# A helical minibinder against ribosomal protein bS20

A leucine ringed by charged side chains marks one helical face of the target, small ribosomal subunit protein bS20 from a Planctomycetota bacterium. All structures and outcomes described here were computed, with no affinity measurement behind them.

Target sequence: MKPLAHLPASGRMGGPIFGKHHLEKMPNTPSAKRDLKKSADRRELNRGRKSSMRTWIKKTLVAVEAGDLEAAETNFVMAQKMIDKNAKWNQIHANTAAHSKSKLAKAVASLKK

Starting binder, 63 residues: MSTSELIRDLEYLIEDEDTEPDFRAMLIRAKAKLESGEEGSPEFKIAFNAAEVLIILVKADQQ

Here is the predicted structure of the unmutated complex.
Amino acid sequence: MKPLAHLPASGRMGGPIFGKHHLEKMPNTPSAKRDLKKSADRRELNRGRKSSMRTWIKKTLVAVEAGDLEAAETNFVMAQKMIDKNAKWNQIHANTAAHSKSKLAKAVASLKK
Amino acid sequence: MSTSELIRDLEYLIEDEDTEPDFRAMLIRAKAKLESGEEGSPEFKIAFNAAEVLIILVKADQQ
């Protein structure tokens, strides 16, 4: 039996607010809404892909700045991987990927001497 | 590309409102090292290469 006296703050009531039972089996809503959600999920995925690439490049540059060759090389491996993936995913142009990898490699290499 | 041109690009991106704060901090640090460092020194060369990557990355993010 649902608690009758409390409802979501904005709605008038009836919701299971605490300790809910089993609403686990509610089916997904099919249709055009599913297609719209799929498009929105795709945009969010692509944003995350570019964000990950930028994070690894940043980590590599921070390690270079700190003079930490081991960290720079480790982070560079991940940065290269992400740059190549994002080029494959068409999130960046191939020319941009090549330039970024080349310059990043130079930055890491400058620590070795 | 000359050090002066690189510093100019850094200044532009540092002042750009769209530049993410973490990247802006990195741009500021890179500029400071280029301005205070001796050309030819290892520290200067490292800062120069890092700045080039950072500019490419930030410009690509804004387009």

At the start, that leucine, target Leu61, lay beneath Met26 from the binder's second helix and Val53 and Leu54 from its third. Around it, target Arg54, Lys58, Glu65 and Lys103 formed salt bridges with the binder. Each candidate was made by changing the running best, initially this starting binder, and was ranked against it.

## 1. Positions 23 and 61

Changing phenylalanine 23 to threonine and aspartate 61 to alanine gave a candidate that ranked better and became the running best. In the second helix, Thr23 hydrogen-bonded to target Lys58, replacing a ring that had rested against target Arg54 and Lys58. In the third, Ala61 still touched target Arg54 but gave up the salt bridge. Binder Glu20 also paired with Lys58. A small polar group may suit this charged edge, although neither change was tested alone.

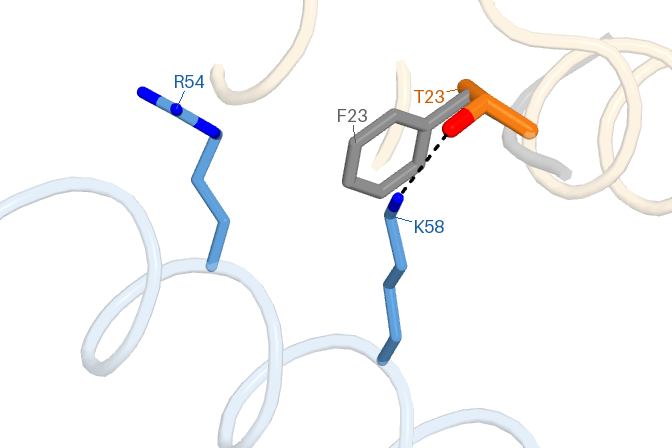
Phenylalanine 23 to threonine beside target Arg54 and Lys58, with the old side chain gray, the new one orange and target residues blue. The close-ups each come from a single predicted structure, whose polar contacts are dashed; the text counts only contacts that most of the models share.

## 2. Positions 49, 53, 56 and 61

Four third-helix changes came together: asparagine 49 to tryptophan, valine 53 to phenylalanine, isoleucine 56 to glutamine and alanine 61 to aspartate. The candidate ranked far worse. Asp61 recovered its bridge to target Arg54, but Gln56 largely withdrew from target His99 and Lys103. The binder shifted, losing salt bridges to target Lys58 and Glu65, perhaps because the two aromatic rings needed more room.

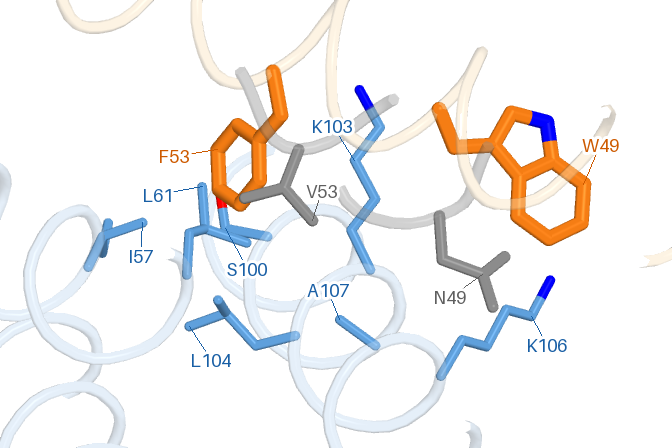
Valine 53 to phenylalanine and asparagine 49 to tryptophan, near target Ile57, Lys103, Leu104 and Lys106.

## 3. Positions 20 and 46

With glutamate 20 changed to aspartate and isoleucine 46 to threonine, the binder ranked worse. Asp20, in a loop, kept the bridge to target Lys58, but binder Asp22 lost its own. Third-helix Thr46 hydrogen-bonded to target Ser110 while abandoning target Leu111, possibly a poor exchange for hydrophobic contact.

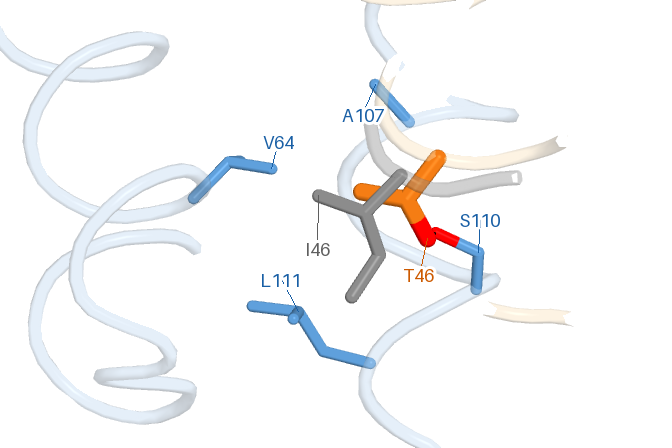
Isoleucine 46 to threonine, near target Val64, Ala107, Ser110 and Leu111.

## 4. Position 22

A single second-helix change, aspartate 22 to glutamine, ranked far worse. The aspartate had paired with target Lys58; with a neutral amide there, the binder could not be placed reliably. This suggested that the charge helped to position it.

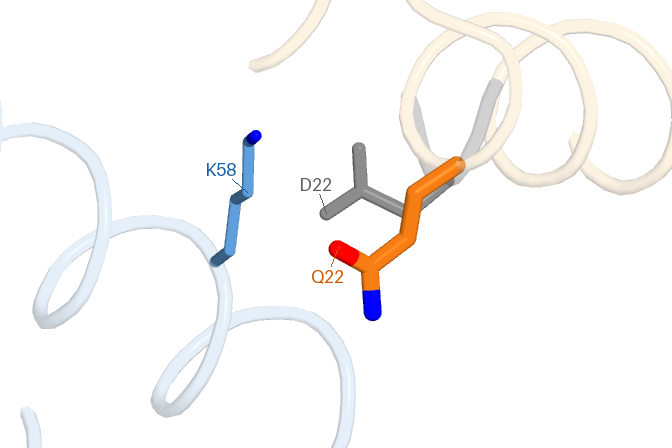
Aspartate 22 to glutamine beside target Lys58, with the variant overlaid on the earlier pose.

## 5. Positions 32 and 49

Alanine 32 to serine, combined with asparagine 49 to arginine, ranked worse. Position 32 made no lasting target contact in either form. Arg49 still lay against target Lys106 and Ala107, but brought positive charge near target Lys103 and Lys106. Repulsion was a plausible cause, and binder Ile46 and Ile56 also lost some packing.

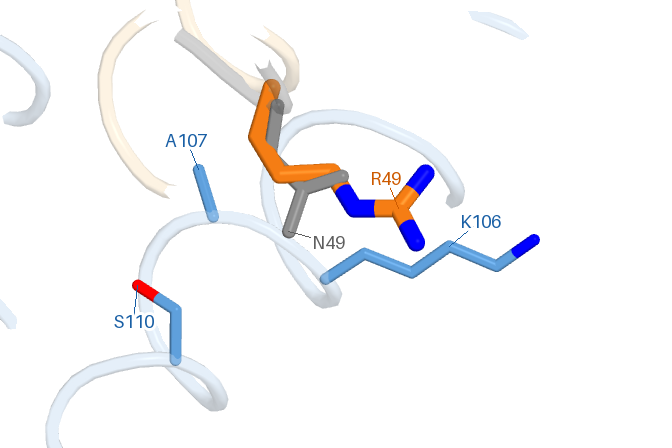
Asparagine 49 to arginine, near target Lys106, Ala107 and Ser110.

## 6. Positions 23 and 49

This candidate changed threonine 23 to glutamine and asparagine 49 to tyrosine, and ranked far worse. Thr23 had hydrogen-bonded to target Lys58, and Asn49 had fitted against target Lys106 and Ala107. Both replacements were larger, but no dependable arrangement emerged to show which was responsible.

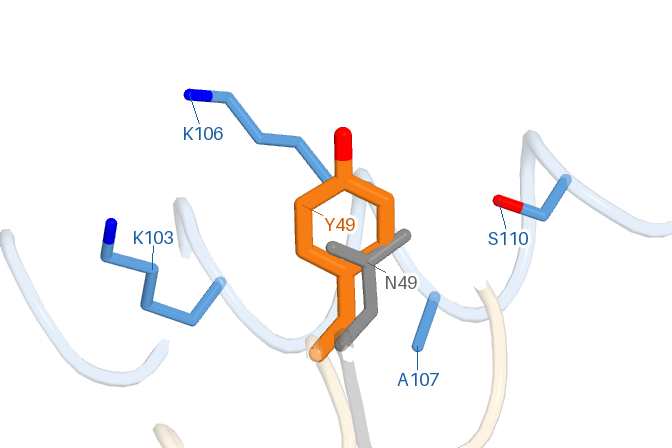
Asparagine 49 to tyrosine, with target Lys103, Lys106, Ala107 and Ser110.

## 7. Positions 22 and 45

The binder ranked worse after changing aspartate 22 to glutamate and lysine 45 to glutamine. Glu22 preserved the bridge to target Lys58. Third-helix Gln45 only grazed target Ser110, where the lysine had packed, while binder Asn49 gained a hydrogen bond to that serine. These modest differences did not clearly explain the result.

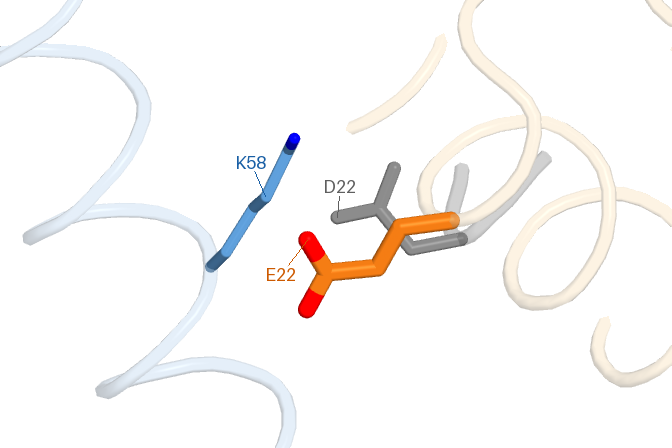
Aspartate 22 to glutamate beside target Lys58.

## 8. Position 50

Alanine 50 to glutamate, in the third helix, ranked far worse. The alanine had just brushed target Leu61 and Ala107, and the candidate's placement became uncertain. Such light contact may have concealed a tight, nonpolar space unsuited to a longer, charged side chain.

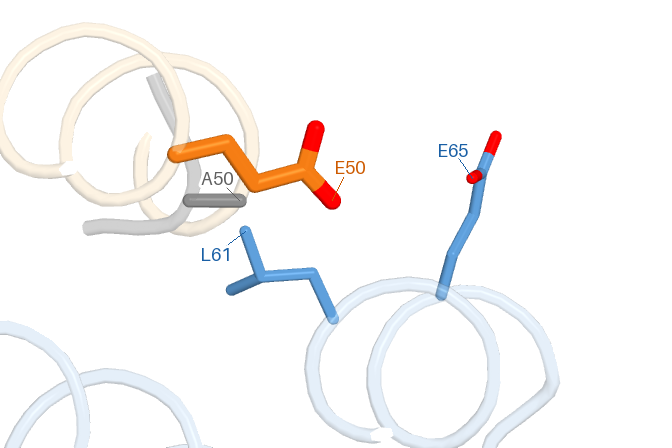
Alanine 50 to glutamate, with target Leu61 and Glu65.

## 9. Positions 29 and 57

Together, arginine 29 to glutamine and leucine 57 to valine ranked far worse. On the second helix, neutral Gln29 lost the salt bridge to target Glu65. On the third, leucine had spanned target Arg54, Ile57 and Lys58, whereas the shorter valine reached only the isoleucine. Either loss could have mattered, and binder Glu20, Met26 and Ile46 shed contacts too.

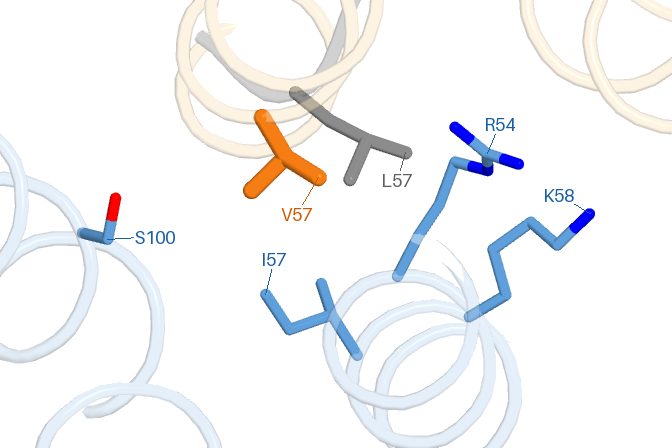
Leucine 57 to valine, near target Arg54, Ile57, Lys58 and Ser100.

## 10. Position 26

Changing methionine 26 to tyrosine produced a candidate that ranked far worse. The flexible methionine had lain across target Lys58 and Leu61. A rigid ring may not have fitted there, though the modelled complex was too uncertain to confirm it.

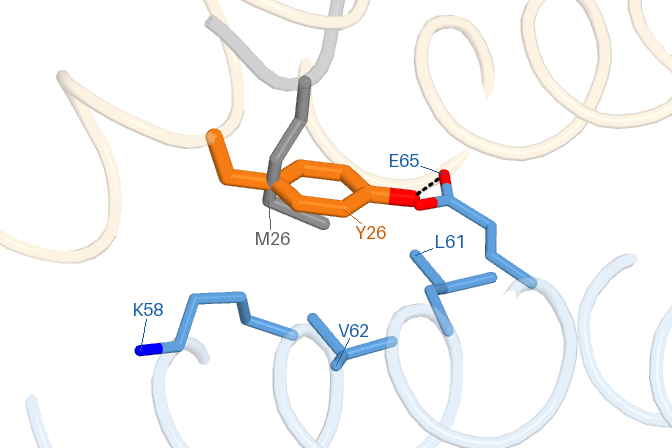
Methionine 26 to tyrosine, with target Lys58, Leu61, Val62 and Glu65.

## 11. Positions 26 and 52

Methionine 26 to isoleucine was paired with glutamate 52 to tyrosine, and the pair ranked far worse. No convincing binding geometry remained. Branching at position 26 may have disturbed the fit against target Leu61, while tyrosine removed the third-helix charge that had paired with target Lys103. The two effects could not be separated.

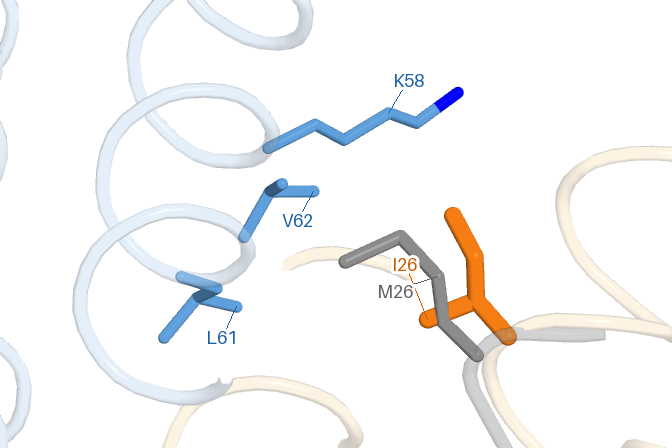
Methionine 26 to isoleucine, overlaid on the earlier pose beside target Lys58, Leu61 and Val62.

## 12. Position 53

Valine 53 to alanine ranked far better, and this candidate became the running best. Despite its smaller size, alanine touched the same target residues: Leu61, Lys103 and Leu104. The gain came even though binder Met26 lost contact with Leu61. Valine had probably been too bulky for the third helix to sit comfortably.

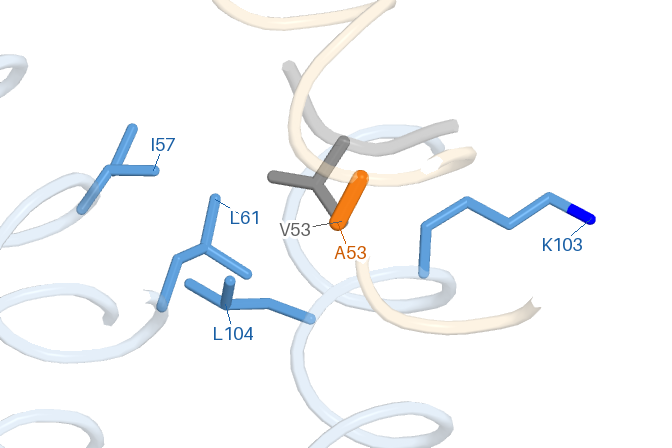
Valine 53 to alanine, among target Ile57, Leu61, Lys103 and Leu104.

## 13. Position 53

With alanine 53 changed to serine, the ranking was essentially level, so alanine stayed. Serine kept the contacts with target Leu61, Lys103 and Leu104. Tolerance of its hydroxyl suggested that small size mattered more here than strict hydrophobicity.

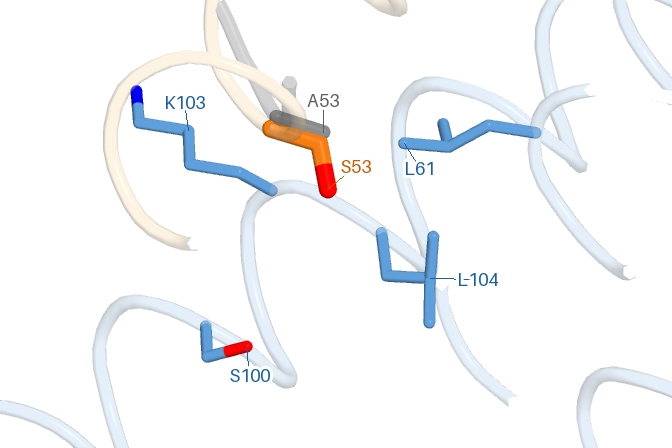
Alanine 53 to serine, among target Leu61, Ser100, Lys103 and Leu104.

## 14. Positions 33, 45, 59 and 60

This candidate combined lysine 33 to isoleucine, lysine 45 to aspartate, lysine 59 to arginine and alanine 60 to methionine. It ranked better, and all four changes entered the running best.

Near the end of the third helix, Met60 reached target Met53, Ile57 and Thr96, where alanine had made no lasting contact. Ile33 surrendered the lysine's salt bridge and backbone hydrogen bond to target Glu65, Asp45 skimmed target Ser110, and Arg59 stayed off the interface. Binder Met26 regained target Leu61, while Thr23 lost its hydrogen bond. The new, largely nonpolar packing was a plausible source of the gain, but no candidate isolated it.

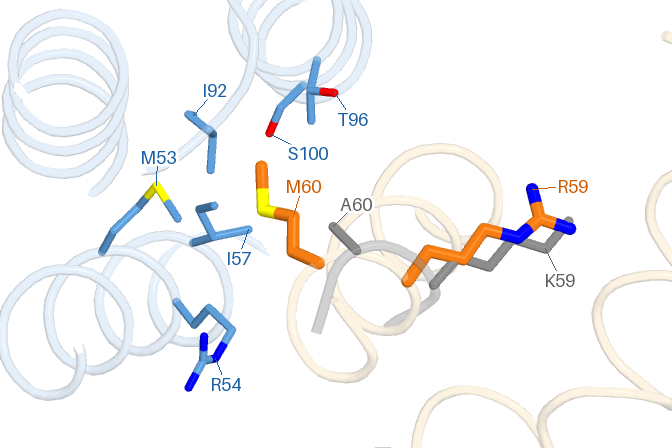
Alanine 60 to methionine and lysine 59 to arginine, with target Met53, Ile57, Ile92 and Thr96.

## 15. Positions 29, 53, 56 and 61

Arginine 29 to asparagine, alanine 53 to isoleucine, isoleucine 56 to leucine and alanine 61 to glutamine together ranked far worse. Asn29 lost the bridge to target Glu65, Leu56 lost target Ser100, and Gln61 stayed against target Arg54. Ile53 kept alanine's partners, but its bulk may have displaced the helix, since binder Ile46 left target Ser110 and Leu111.

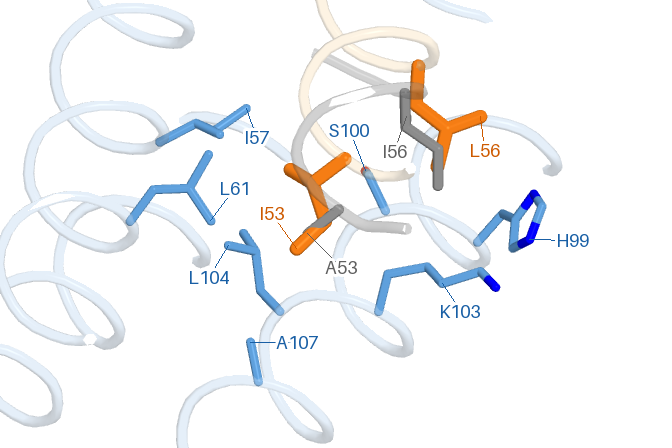
Alanine 53 to isoleucine and isoleucine 56 to leucine, near target Leu61, His99, Ser100, Lys103 and Leu104.

## 16. Positions 20 and 26

After changing glutamate 20 to tryptophan and methionine 26 to glutamate, the binder ranked far worse. It also docked differently: Trp20 met target His99, and Glu26 lay against target Ile92 and hydrogen-bonded to target His93 and Thr96. Removing a partner of target Lys58 while presenting a charge to nonpolar target Leu61 and Val62 probably disfavored the original arrangement.

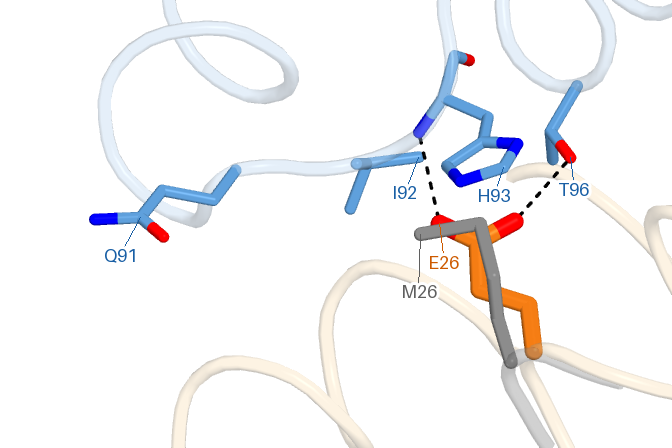
Methionine 26 to glutamate near target Gln91, Ile92, His93 and Thr96, with the old binder overlaid on the new pose.

## 17. Positions 29 and 57

Arginine 29 to lysine with leucine 57 to arginine ranked far worse. The binder's position was left unresolved. Lysine could in principle still pair with target Glu65, whereas Arg57 put a positive charge where leucine had nestled against target Arg54, Ile57 and Lys58. The latter seemed the likelier problem, though it was not tested alone.

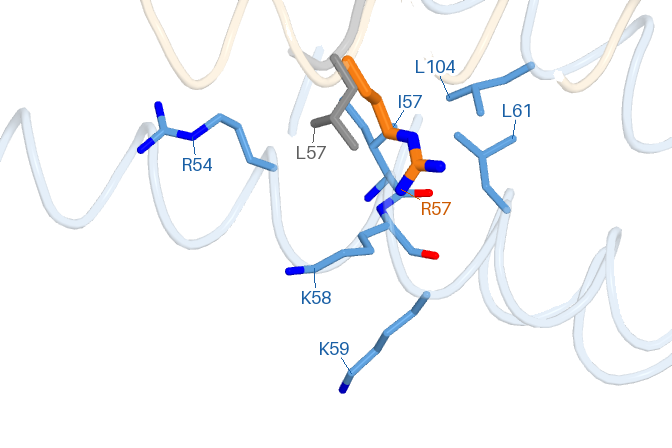
Leucine 57 to arginine, overlaid on the earlier pose near target Arg54, Ile57, Lys58 and Leu61.

## 18. Position 53

Returning alanine 53 to valine ranked worse. Valine touched the same target Leu61, Lys103 and Leu104. Elsewhere, binder Asp45 gained a salt bridge to target Lys113 and binder Asn49 a hydrogen bond to target Ser110, but these apparently did not offset crowding at the center.

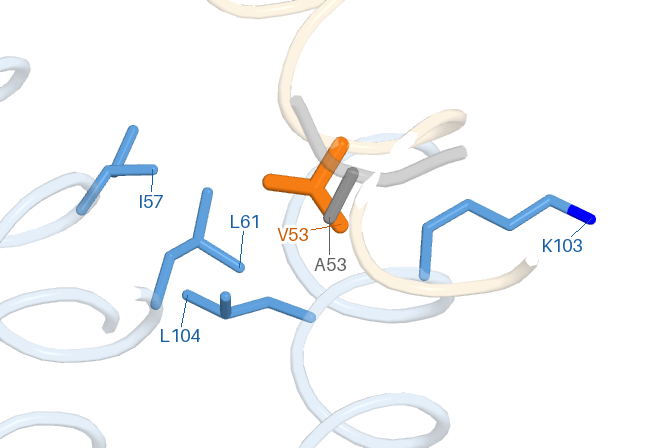
Alanine 53 to valine, among target Ile57, Leu61, Lys103 and Leu104.

## What the target wants from a binder

Candidate 14 was the best overall, ranking far better than the start, with a confidently predicted interface. It carried Thr23, Ile33, Asp45, Ala53, Arg59, Met60 and Ala61.

Final sequence: MSTSELIRDLEYLIEDEDTEPDTRAMLIRAKAILESGEEGSPEFDIAFNAAEALIILVRMAQQ

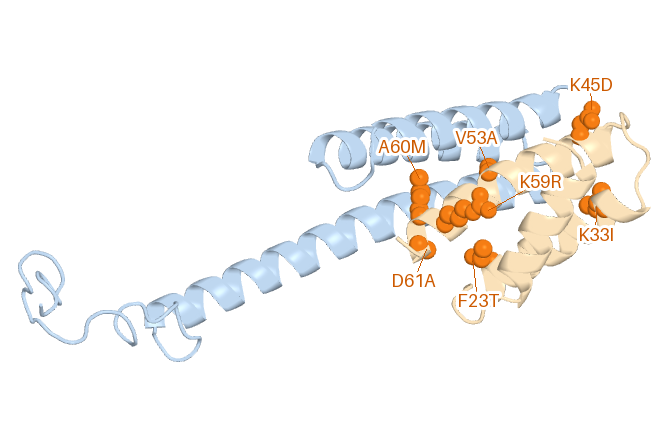
The final complex, with the target pale blue, the binder pale orange and side chains that differ from the start as orange spheres.

The predictions favored a small residue, alanine or serine, at binder position 53, facing target Leu61, Lys103 and Leu104. Around it they favored larger nonpolar binder side chains: Met26 and Leu54 over target Leu61, Leu57 and possibly Met60 over target Ile57, Ile46 at target Leu111, and Ile56 at target His99. At the rim they favored complementary charges, with binder Glu20 and Asp22 meeting target Lys58, Arg29 meeting target Glu65, and Glu52 meeting target Lys103 and Lys106.

Single changes gave the clearest predicted warnings: avoid glutamine at binder position 22, tyrosine at 26, glutamate at 50 and even valine's bulk at 53. Combined changes argued, less directly, against aromatic or positive residues at 49, loss of charge at 29, and a shorter or charged side chain at 57.